Target, a DUF2255 family protein from Agromyces: MATDDDLTEFLRVTDVVRIVTTTRDGRTIATPIWAVDVDGASFIRSEYGHDAKWFRRATRNPGVGFETPAGIRAVELQVIDGADPLEAAVDEALRAKYGHRRASLAAMLTPLAHGTTQRVVPLGRPL

Starting design, a 69-residue minibinder: DLEAEVREILRDDPDVDKGGVAAAVAASAADGDPEGQVRELRDELRRMGVDPATVRRKLRELRRRLRRQ

Structure prediction before any mutation:
Amino acid sequence: MATDDDLTEFLRVTDVVRIVTTTRDGRTIATPIWAVDVDGASFIRSEYGHDAKWFRRATRNPGVGFETPAGIRAVELQVIDGADPLEAAVDEALRAKYGHRRASLAAMLTPLAHGTTQRVVPLGRPL
Amino acid sequence: DLEAEVREILRDDPDVDKGGVAAAVAASAADGDPEGQVRELRDELRRMGVDPATVRRKLRELRRRLRRQ
């Protein structure tokens, strides 16, 4: 709980976070992305939709995490049903955290981006 | 503005999250430090594994746009 709370709080308060994804040959790649909190759960989206290479690595290959000051922390990503009211709550969290980044925010609120919303589940261990 | 310039430079690259990279550059370098802005974009692209020729081309484009500001 404490370790999971630390990662969740880091993702909530940190402006730009870096998702670490793994290639098929075992290399890791850190990509700057956005993360938001809804009721103590962390969420991410891909502005470029399912075609973003970081998103494809994150959803198709094992080994996903986030860089933190304490090291890279492992997570699991879980798909959200597009009809879920949670999608609207994620929209509001994005507006609240990133309202000052207007063009990028607009791209995150499109149907393309909605189809990629993932819940971030801490695994409680290093990647 | 810097974020808009970075987003335009990255418009056709599915390897990056344009919003994330634009935000990272803006957060790490001041408006009056164009070489710092170029350096931060270079560092982000290199960390993402973007090939060196593409990195060089995008940095040249950013420098060009920054001279117009």

The site on the target combines a largely nonpolar patch (Val16, Thr31, Pro32, Ile33, Trp34 and Met108) with a loop carrying Glu47 and Tyr48. Target Arg18, Lys53 and Arg101 add positive charges. The binder faces this surface with three helices and the loop between helices 1 and 2. None of these binders has been made or assayed, so all structures and effects on binding are predictions. Each variant is built on, and compared with, the best design so far, called the parent.

## Variant 1: A24V

Binder Ala24, in helix 2, only grazes target Val16, Arg18 and Pro32. A24V is computed to be neutral, and the parent is retained. The valine packs against target Val16, but this added nonpolar contact appears too small to matter here.

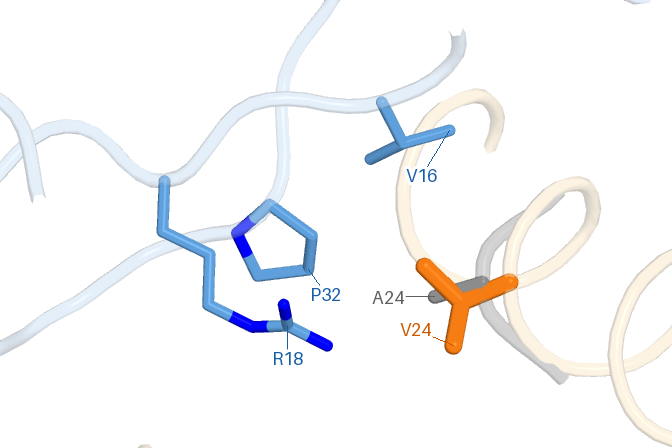
A24V beside target Val16, Arg18 and Pro32, with the old side chain in gray, the new one in orange and target residues in blue. Throughout, dashed lines are the polar contacts of just the one model drawn; a bond that most other predictions lack is treated as absent in the text.

## Variant 2: R11S and P14A

Binder Arg11 in helix 1 brushes target Tyr48, while Pro14 in the loop rests on Tyr48 and forms a backbone hydrogen bond with target Lys53. R11S with P14A is expected to leave affinity about the same and is not kept. Both new residues make only marginal contact, which suggests that the Pro14 contacts are dispensable in this parent.

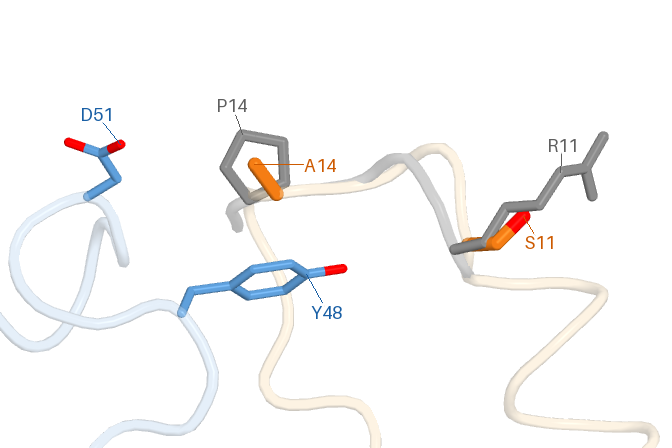
P14A and R11S with target Tyr48 and Asp51.

## Variant 3: D17F and M48T

Binder Asp17, in the loop, lies against target Ile33 and near the like charge of target Glu47. Binder Met48, in helix 3, covers target Thr31 and Pro32. Together, D17F and M48T are predicted to diminish binding. No reliable pose emerges, so contacts cannot show whether the bulkier ring, the shorter threonine or both are responsible.

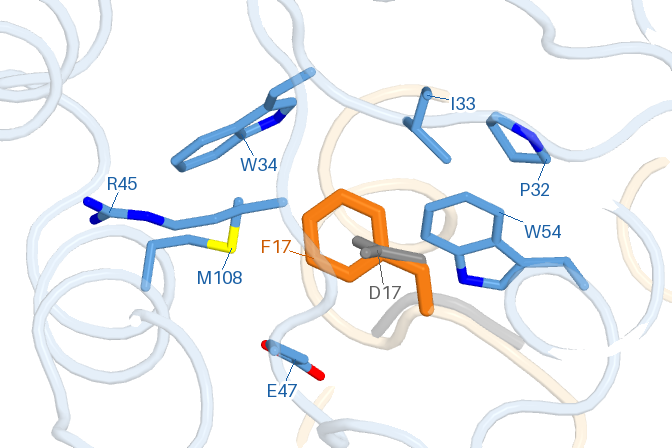
D17F among target residues including Ile33, Glu47 and Trp54.

## Variant 4: K18T and G20P

At the start of binder helix 2, Lys18 forms a salt bridge with target Glu47, and Gly20 scarcely reaches the nonpolar patch. K18T with G20P is computed to be favorable, and this variant becomes the parent.

Pro20 packs against target Pro32, Ile33, Trp34 and Met108, and Thr18 hydrogen-bonds to target Glu47 and Tyr48. Binder Asp17 gains hydrogen bonds to target Trp54 and the Glu47 backbone, while binder Arg7 loses its salt bridge to Glu47. Proline suits the first turn of a helix and plausibly fills space that glycine leaves empty, though the effects of the two substitutions are not separated.

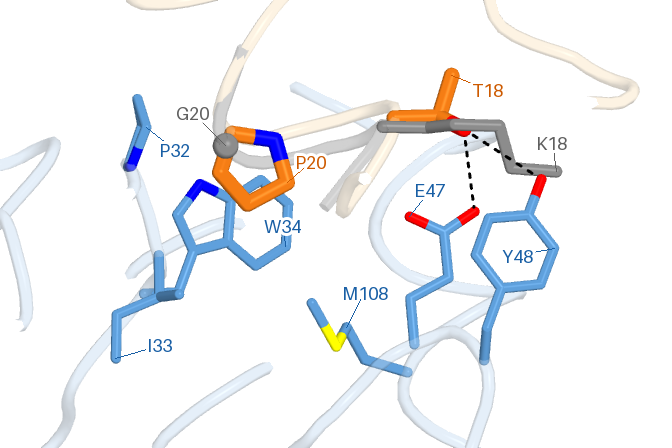
G20P and K18T with target Pro32, Ile33, Trp34, Glu47, Tyr48 and Met108.

## Variant 5: P14Y and P20W

P14Y and P20W replace the binder prolines that sit on target Tyr48 and on the nonpolar patch, respectively. The pair is expected to reduce affinity sharply, and the complex cannot be modelled with confidence. Tryptophan may be too large for the space that Pro20 occupies, although the tyrosine could also contribute.

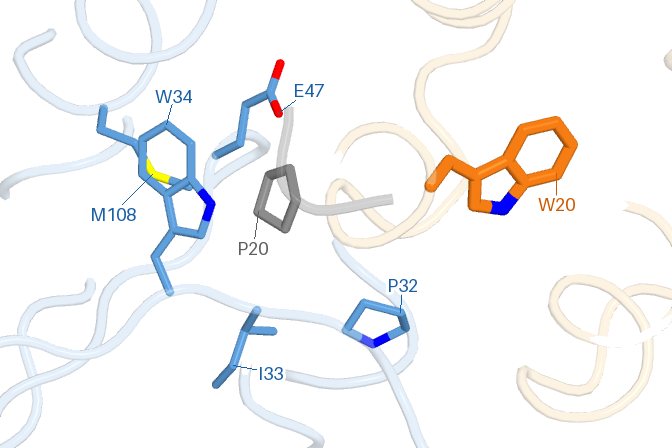
P20W laid onto the parent's pose, with target Pro32, Ile33, Trp34, Glu47 and Met108.

## Variant 6: P14T and A23L

Binder Pro14 rests on target Tyr48, and Ala23 in helix 2 is at the edge of contact with target Asp15, Val16 and Arg101. Combining P14T and A23L is computed to be unfavorable. Leu23 packs against those same neighbors, but Thr14 only skims Tyr48, and binder Thr18 loses its hydrogen bond to that residue. The losses at Tyr48 may outweigh the new packing.

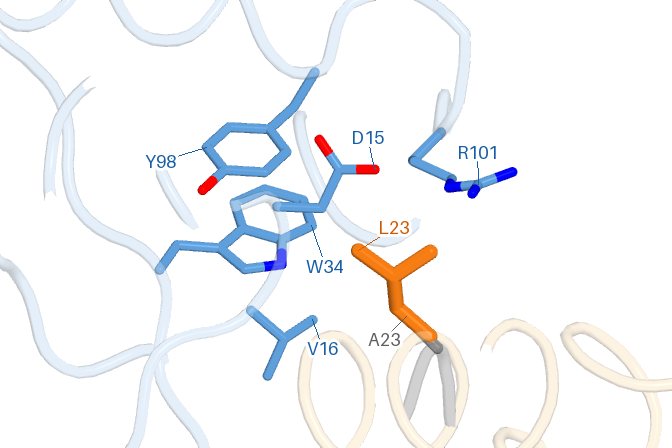
A23L with target Asp15, Val16, Trp34, Tyr98 and Arg101.

## Variant 7: P14W and V21F

P14W and V21F put aromatic rings in place of binder Pro14, on target Tyr48, and helix 2 Val21, on target Pro32. The pair is predicted to diminish binding. Trp14 packs against target Asp51 instead of Tyr48 and makes a backbone hydrogen bond with target Lys53, while Phe21 stays on Pro32. The extra bulk seems to find no new nonpolar partner.

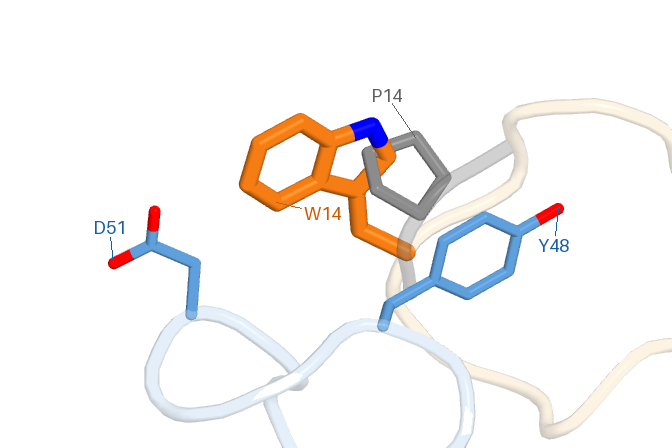
P14W near target Tyr48 and Asp51.

## Variant 8: D17G and A23S

Binder Asp17 hydrogen-bonds to target Trp54 and the backbone of target Glu47, whereas binder Ala23 makes little contact. D17G with A23S is computed to be strongly unfavorable. Ser23 reaches target Arg101, but Gly17 loses the hydrogen bonds. That loss and a more flexible loop are the likelier causes, though D17G is not examined alone.

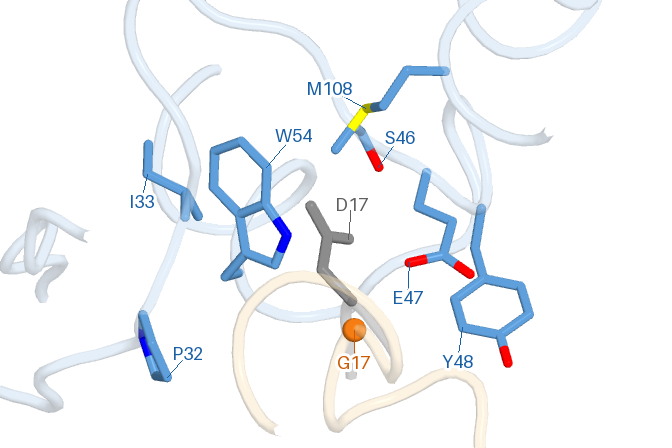
D17G with target residues including Ser46, Glu47, Tyr48 and Trp54.

## Variant 9: M48F

Binder Met48 lies across target Thr31 and Pro32. On its own, M48F is expected to reduce affinity. Phenylalanine touches the same residues, so the contacts do not explain the result. A flexible methionine may simply follow the surface of this strand better than a rigid ring.

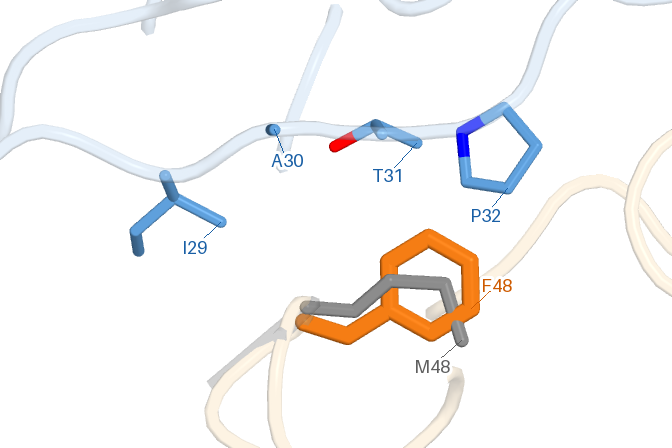
M48F against target Ile29, Ala30, Thr31 and Pro32.

## Variant 10: E3D and D15L

Binder Glu3 in helix 1 forms a salt bridge with target Arg101, as loop residue Asp15 does with target Lys53. E3D with D15L is predicted to diminish binding. Asp3 keeps its salt bridge and adds a hydrogen bond to target Ser104. Leu15 still touches Lys53 but cannot pair with its charge, and binder Thr18 loses its hydrogen bond to target Tyr48. These polar losses may account for the decline.

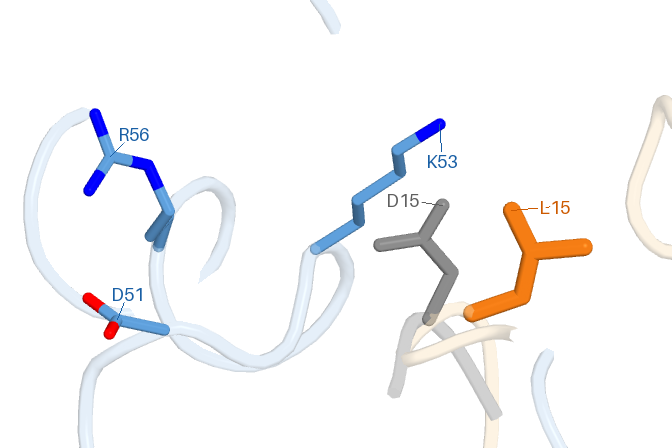
D15L with target Asp51, Lys53 and Arg56.

## Variant 11: V16F

Binder Val16, in the loop, has only glancing contact with target Tyr48. V16F is expected to enhance affinity and is carried forward. The phenylalanine also makes little contact, although binder Pro14 regains its backbone hydrogen bond with target Lys53. The benefit may be indirect, with the ring supporting the shape of the loop.

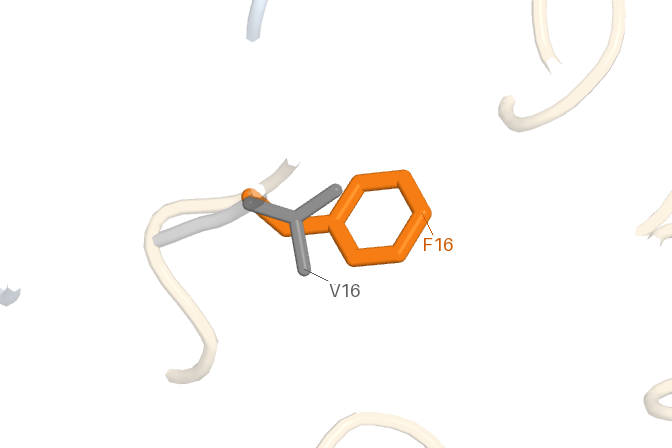
V16F, with no target residue close enough to be drawn.

## Variant 12: D13L

At the end of helix 1, binder Asp13 hardly meets target Tyr48. D13L is predicted to boost binding and joins the parent. Leu13 remains peripheral. Elsewhere, binder Arg7 gains hydrogen bonds to target Ala103 and Ser104, while some to target Glu47 and Tyr48 are lost. This exchange offers no clear explanation; leucine may stabilize the helix or relieve repulsion in an acidic stretch of the binder.

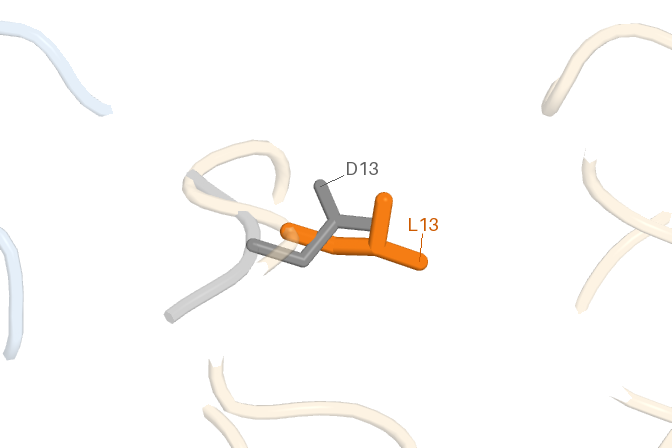
D13L, with no target residue near enough to be shown.

## Variant 13: P14A and A24V

In this parent, binder Pro14 packs against target Tyr48, and binder Ala24 against target Pro32. P14A with A24V is computed to be favorable, and both are kept.

Ala14 holds the Tyr48 contact, and Val24 spans target Val16 and Pro32. Binder Pro20 and Glu44 also gain packing on that patch, while binder Asp15 trades its salt bridge with target Lys53 for a hydrogen bond to the Lys53 backbone. Both substitutions appear in earlier neutral variants, so their value probably depends on each other or on the changes adopted since.

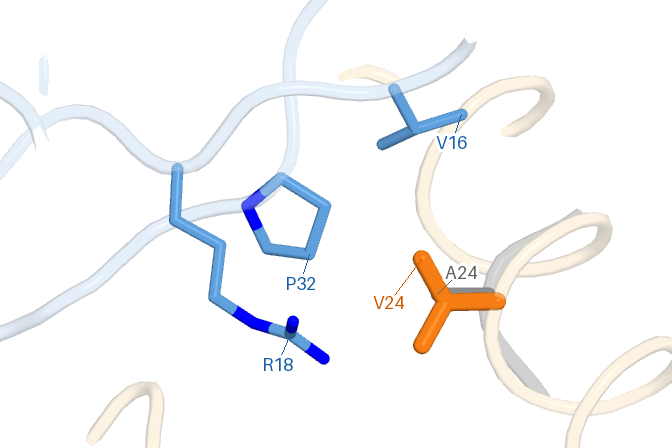
A24V with target Val16, Arg18 and Pro32.

## Variant 14: F16I

Binder Phe16 lightly touches target Thr31, Glu47, Tyr48 and Trp54. F16I is expected to reduce affinity. Ile16 no longer reaches Thr31, and binder Glu44 loses its packing on target Pro32. Since phenylalanine is preferred to both valine and isoleucine, the loop may benefit from a ring here or accommodate β-branching poorly.

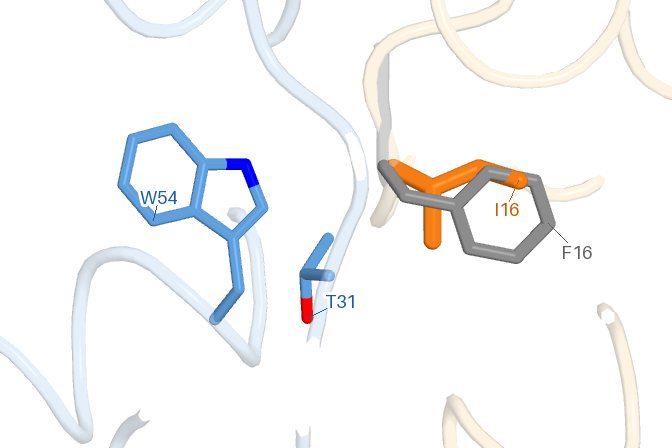
F16I near target Thr31 and Trp54.

## Variant 15: V24E

V24E introduces a charge where binder Val24 meets target Val16 and Pro32. The substitution is computed to be unfavorable. Glu24 keeps those contacts and adds a salt bridge with target Arg18, which probably fails to repay the cost of stripping water from a carboxylate beside nonpolar residues.

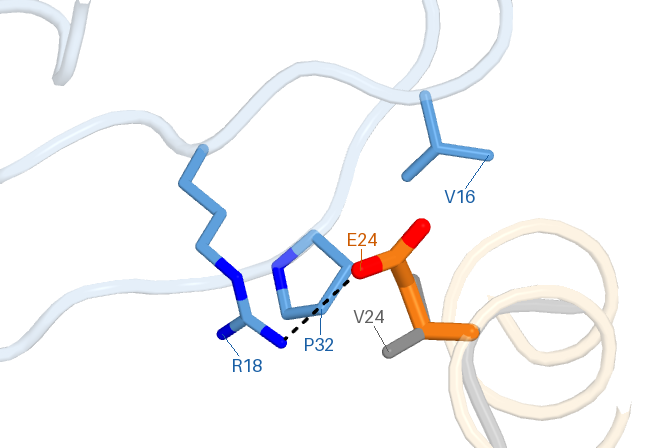
V24E with target Val16, Arg18 and Pro32.

## Variant 16: R7I and T18M

Binder Arg7 now only brushes target Ala103 and Ser104. Binder Thr18 rests on target Tyr48 and hydrogen-bonds to target Glu47 through both backbone and side chain. R7I with T18M is predicted to diminish binding. Ile7 makes little contact, Met18 lacks the side-chain bond, and binder Arg11 loses a backbone hydrogen bond to Tyr48. The missing hydroxyl is a plausible cause, but R7I may share the responsibility.

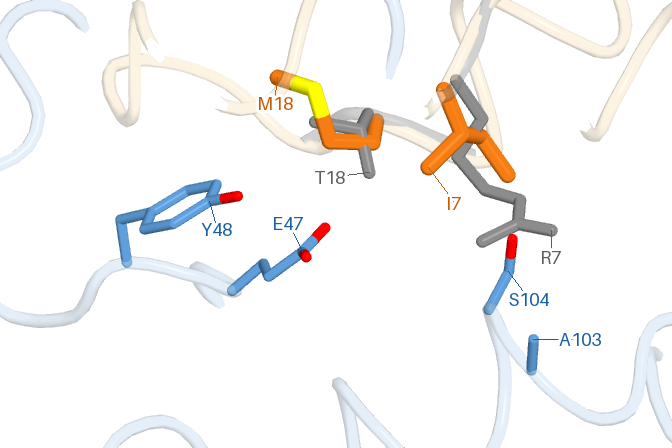
T18M and R7I with target Glu47, Tyr48, Ala103 and Ser104.

## Variant 17: A14E and P20I

Binder Ala14 contacts target Tyr48, and binder Pro20 nestles among target Val16, Pro32, Ile33 and Trp34. A14E with P20I is expected to reduce affinity greatly. The pose is too uncertain to assign contacts. As with variant 5, the result is consistent with a need for compact proline at position 20, but position 14 changes in both cases.

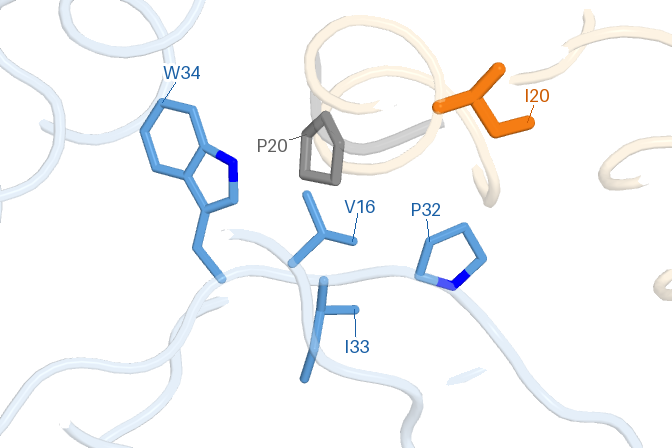
P20I with target Val16, Pro32, Ile33 and Trp34.

## Variant 18: R7M and D17R

Binder Arg7 sits loosely by target Ala103 and Ser104, while binder Asp17 hydrogen-bonds to the target Glu47 backbone despite their like charges. R7M with D17R is computed to be highly unfavorable and yields no dependable pose. Arginine could in principle pair with Glu47, but it may be too long for this space and cannot accept a hydrogen bond as aspartate does. The contribution of R7M is unresolved.

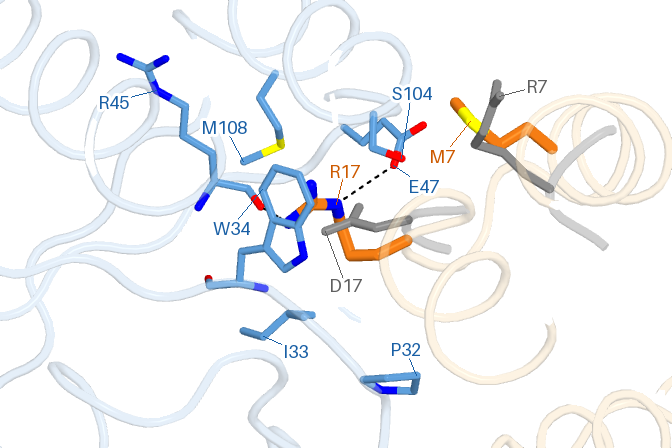
D17R and R7M with target residues including Ile33, Arg45, Glu47 and Ser104.

## The final design

The best design is variant 13, which carries D13L, P14A, V16F, K18T, G20P and A24V. Together these are predicted to boost binding greatly over the starting design, and the interface is modelled with confidence.

Final sequence: DLEAEVREILRDLADFDTGPVAAVVAASAADGDPEGQVRELRDELRRMGVDPATVRRKLRELRRRLRRQ

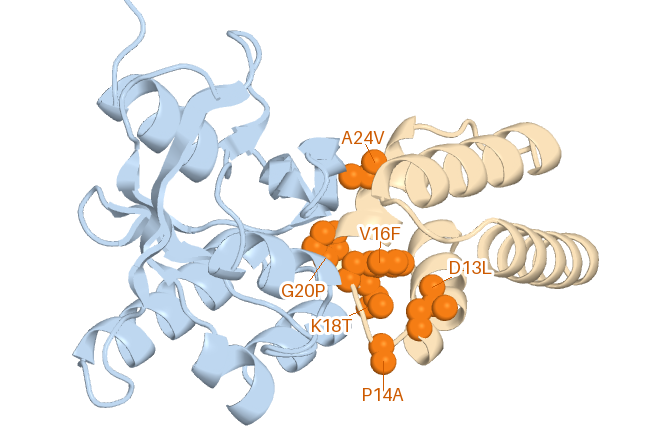
The final complex, with the target in pale blue, the binder in pale orange and the side chains that differ from the start as orange spheres.

## What the target wants from a binder

On the nonpolar patch around target Pro32, the predictions favor modestly sized nonpolar side chains: binder Pro20, Val21 and Val24, with flexible Met48 alongside. At target Glu47 and Tyr48 they favor short hydrogen-bonding residues, binder Asp17 and Thr18, with Ala14 against the tyrosine. Acidic binder residues Glu3, Asp15 and Glu44 meet target Arg101, Lys53 and Arg18, respectively. Binder Leu13 and Phe16 are each favored despite little direct contact, perhaps because they support the loop.

The predictions disfavor glutamate at binder position 24, phenylalanine at 48 and β-branched residues at 16. The largest predicted losses all come in variants that replace Asp17 or Pro20, always alongside a second substitution, so both residues are best preserved. Added bulk or an extra salt bridge is not in itself enough to improve predicted binding at this site.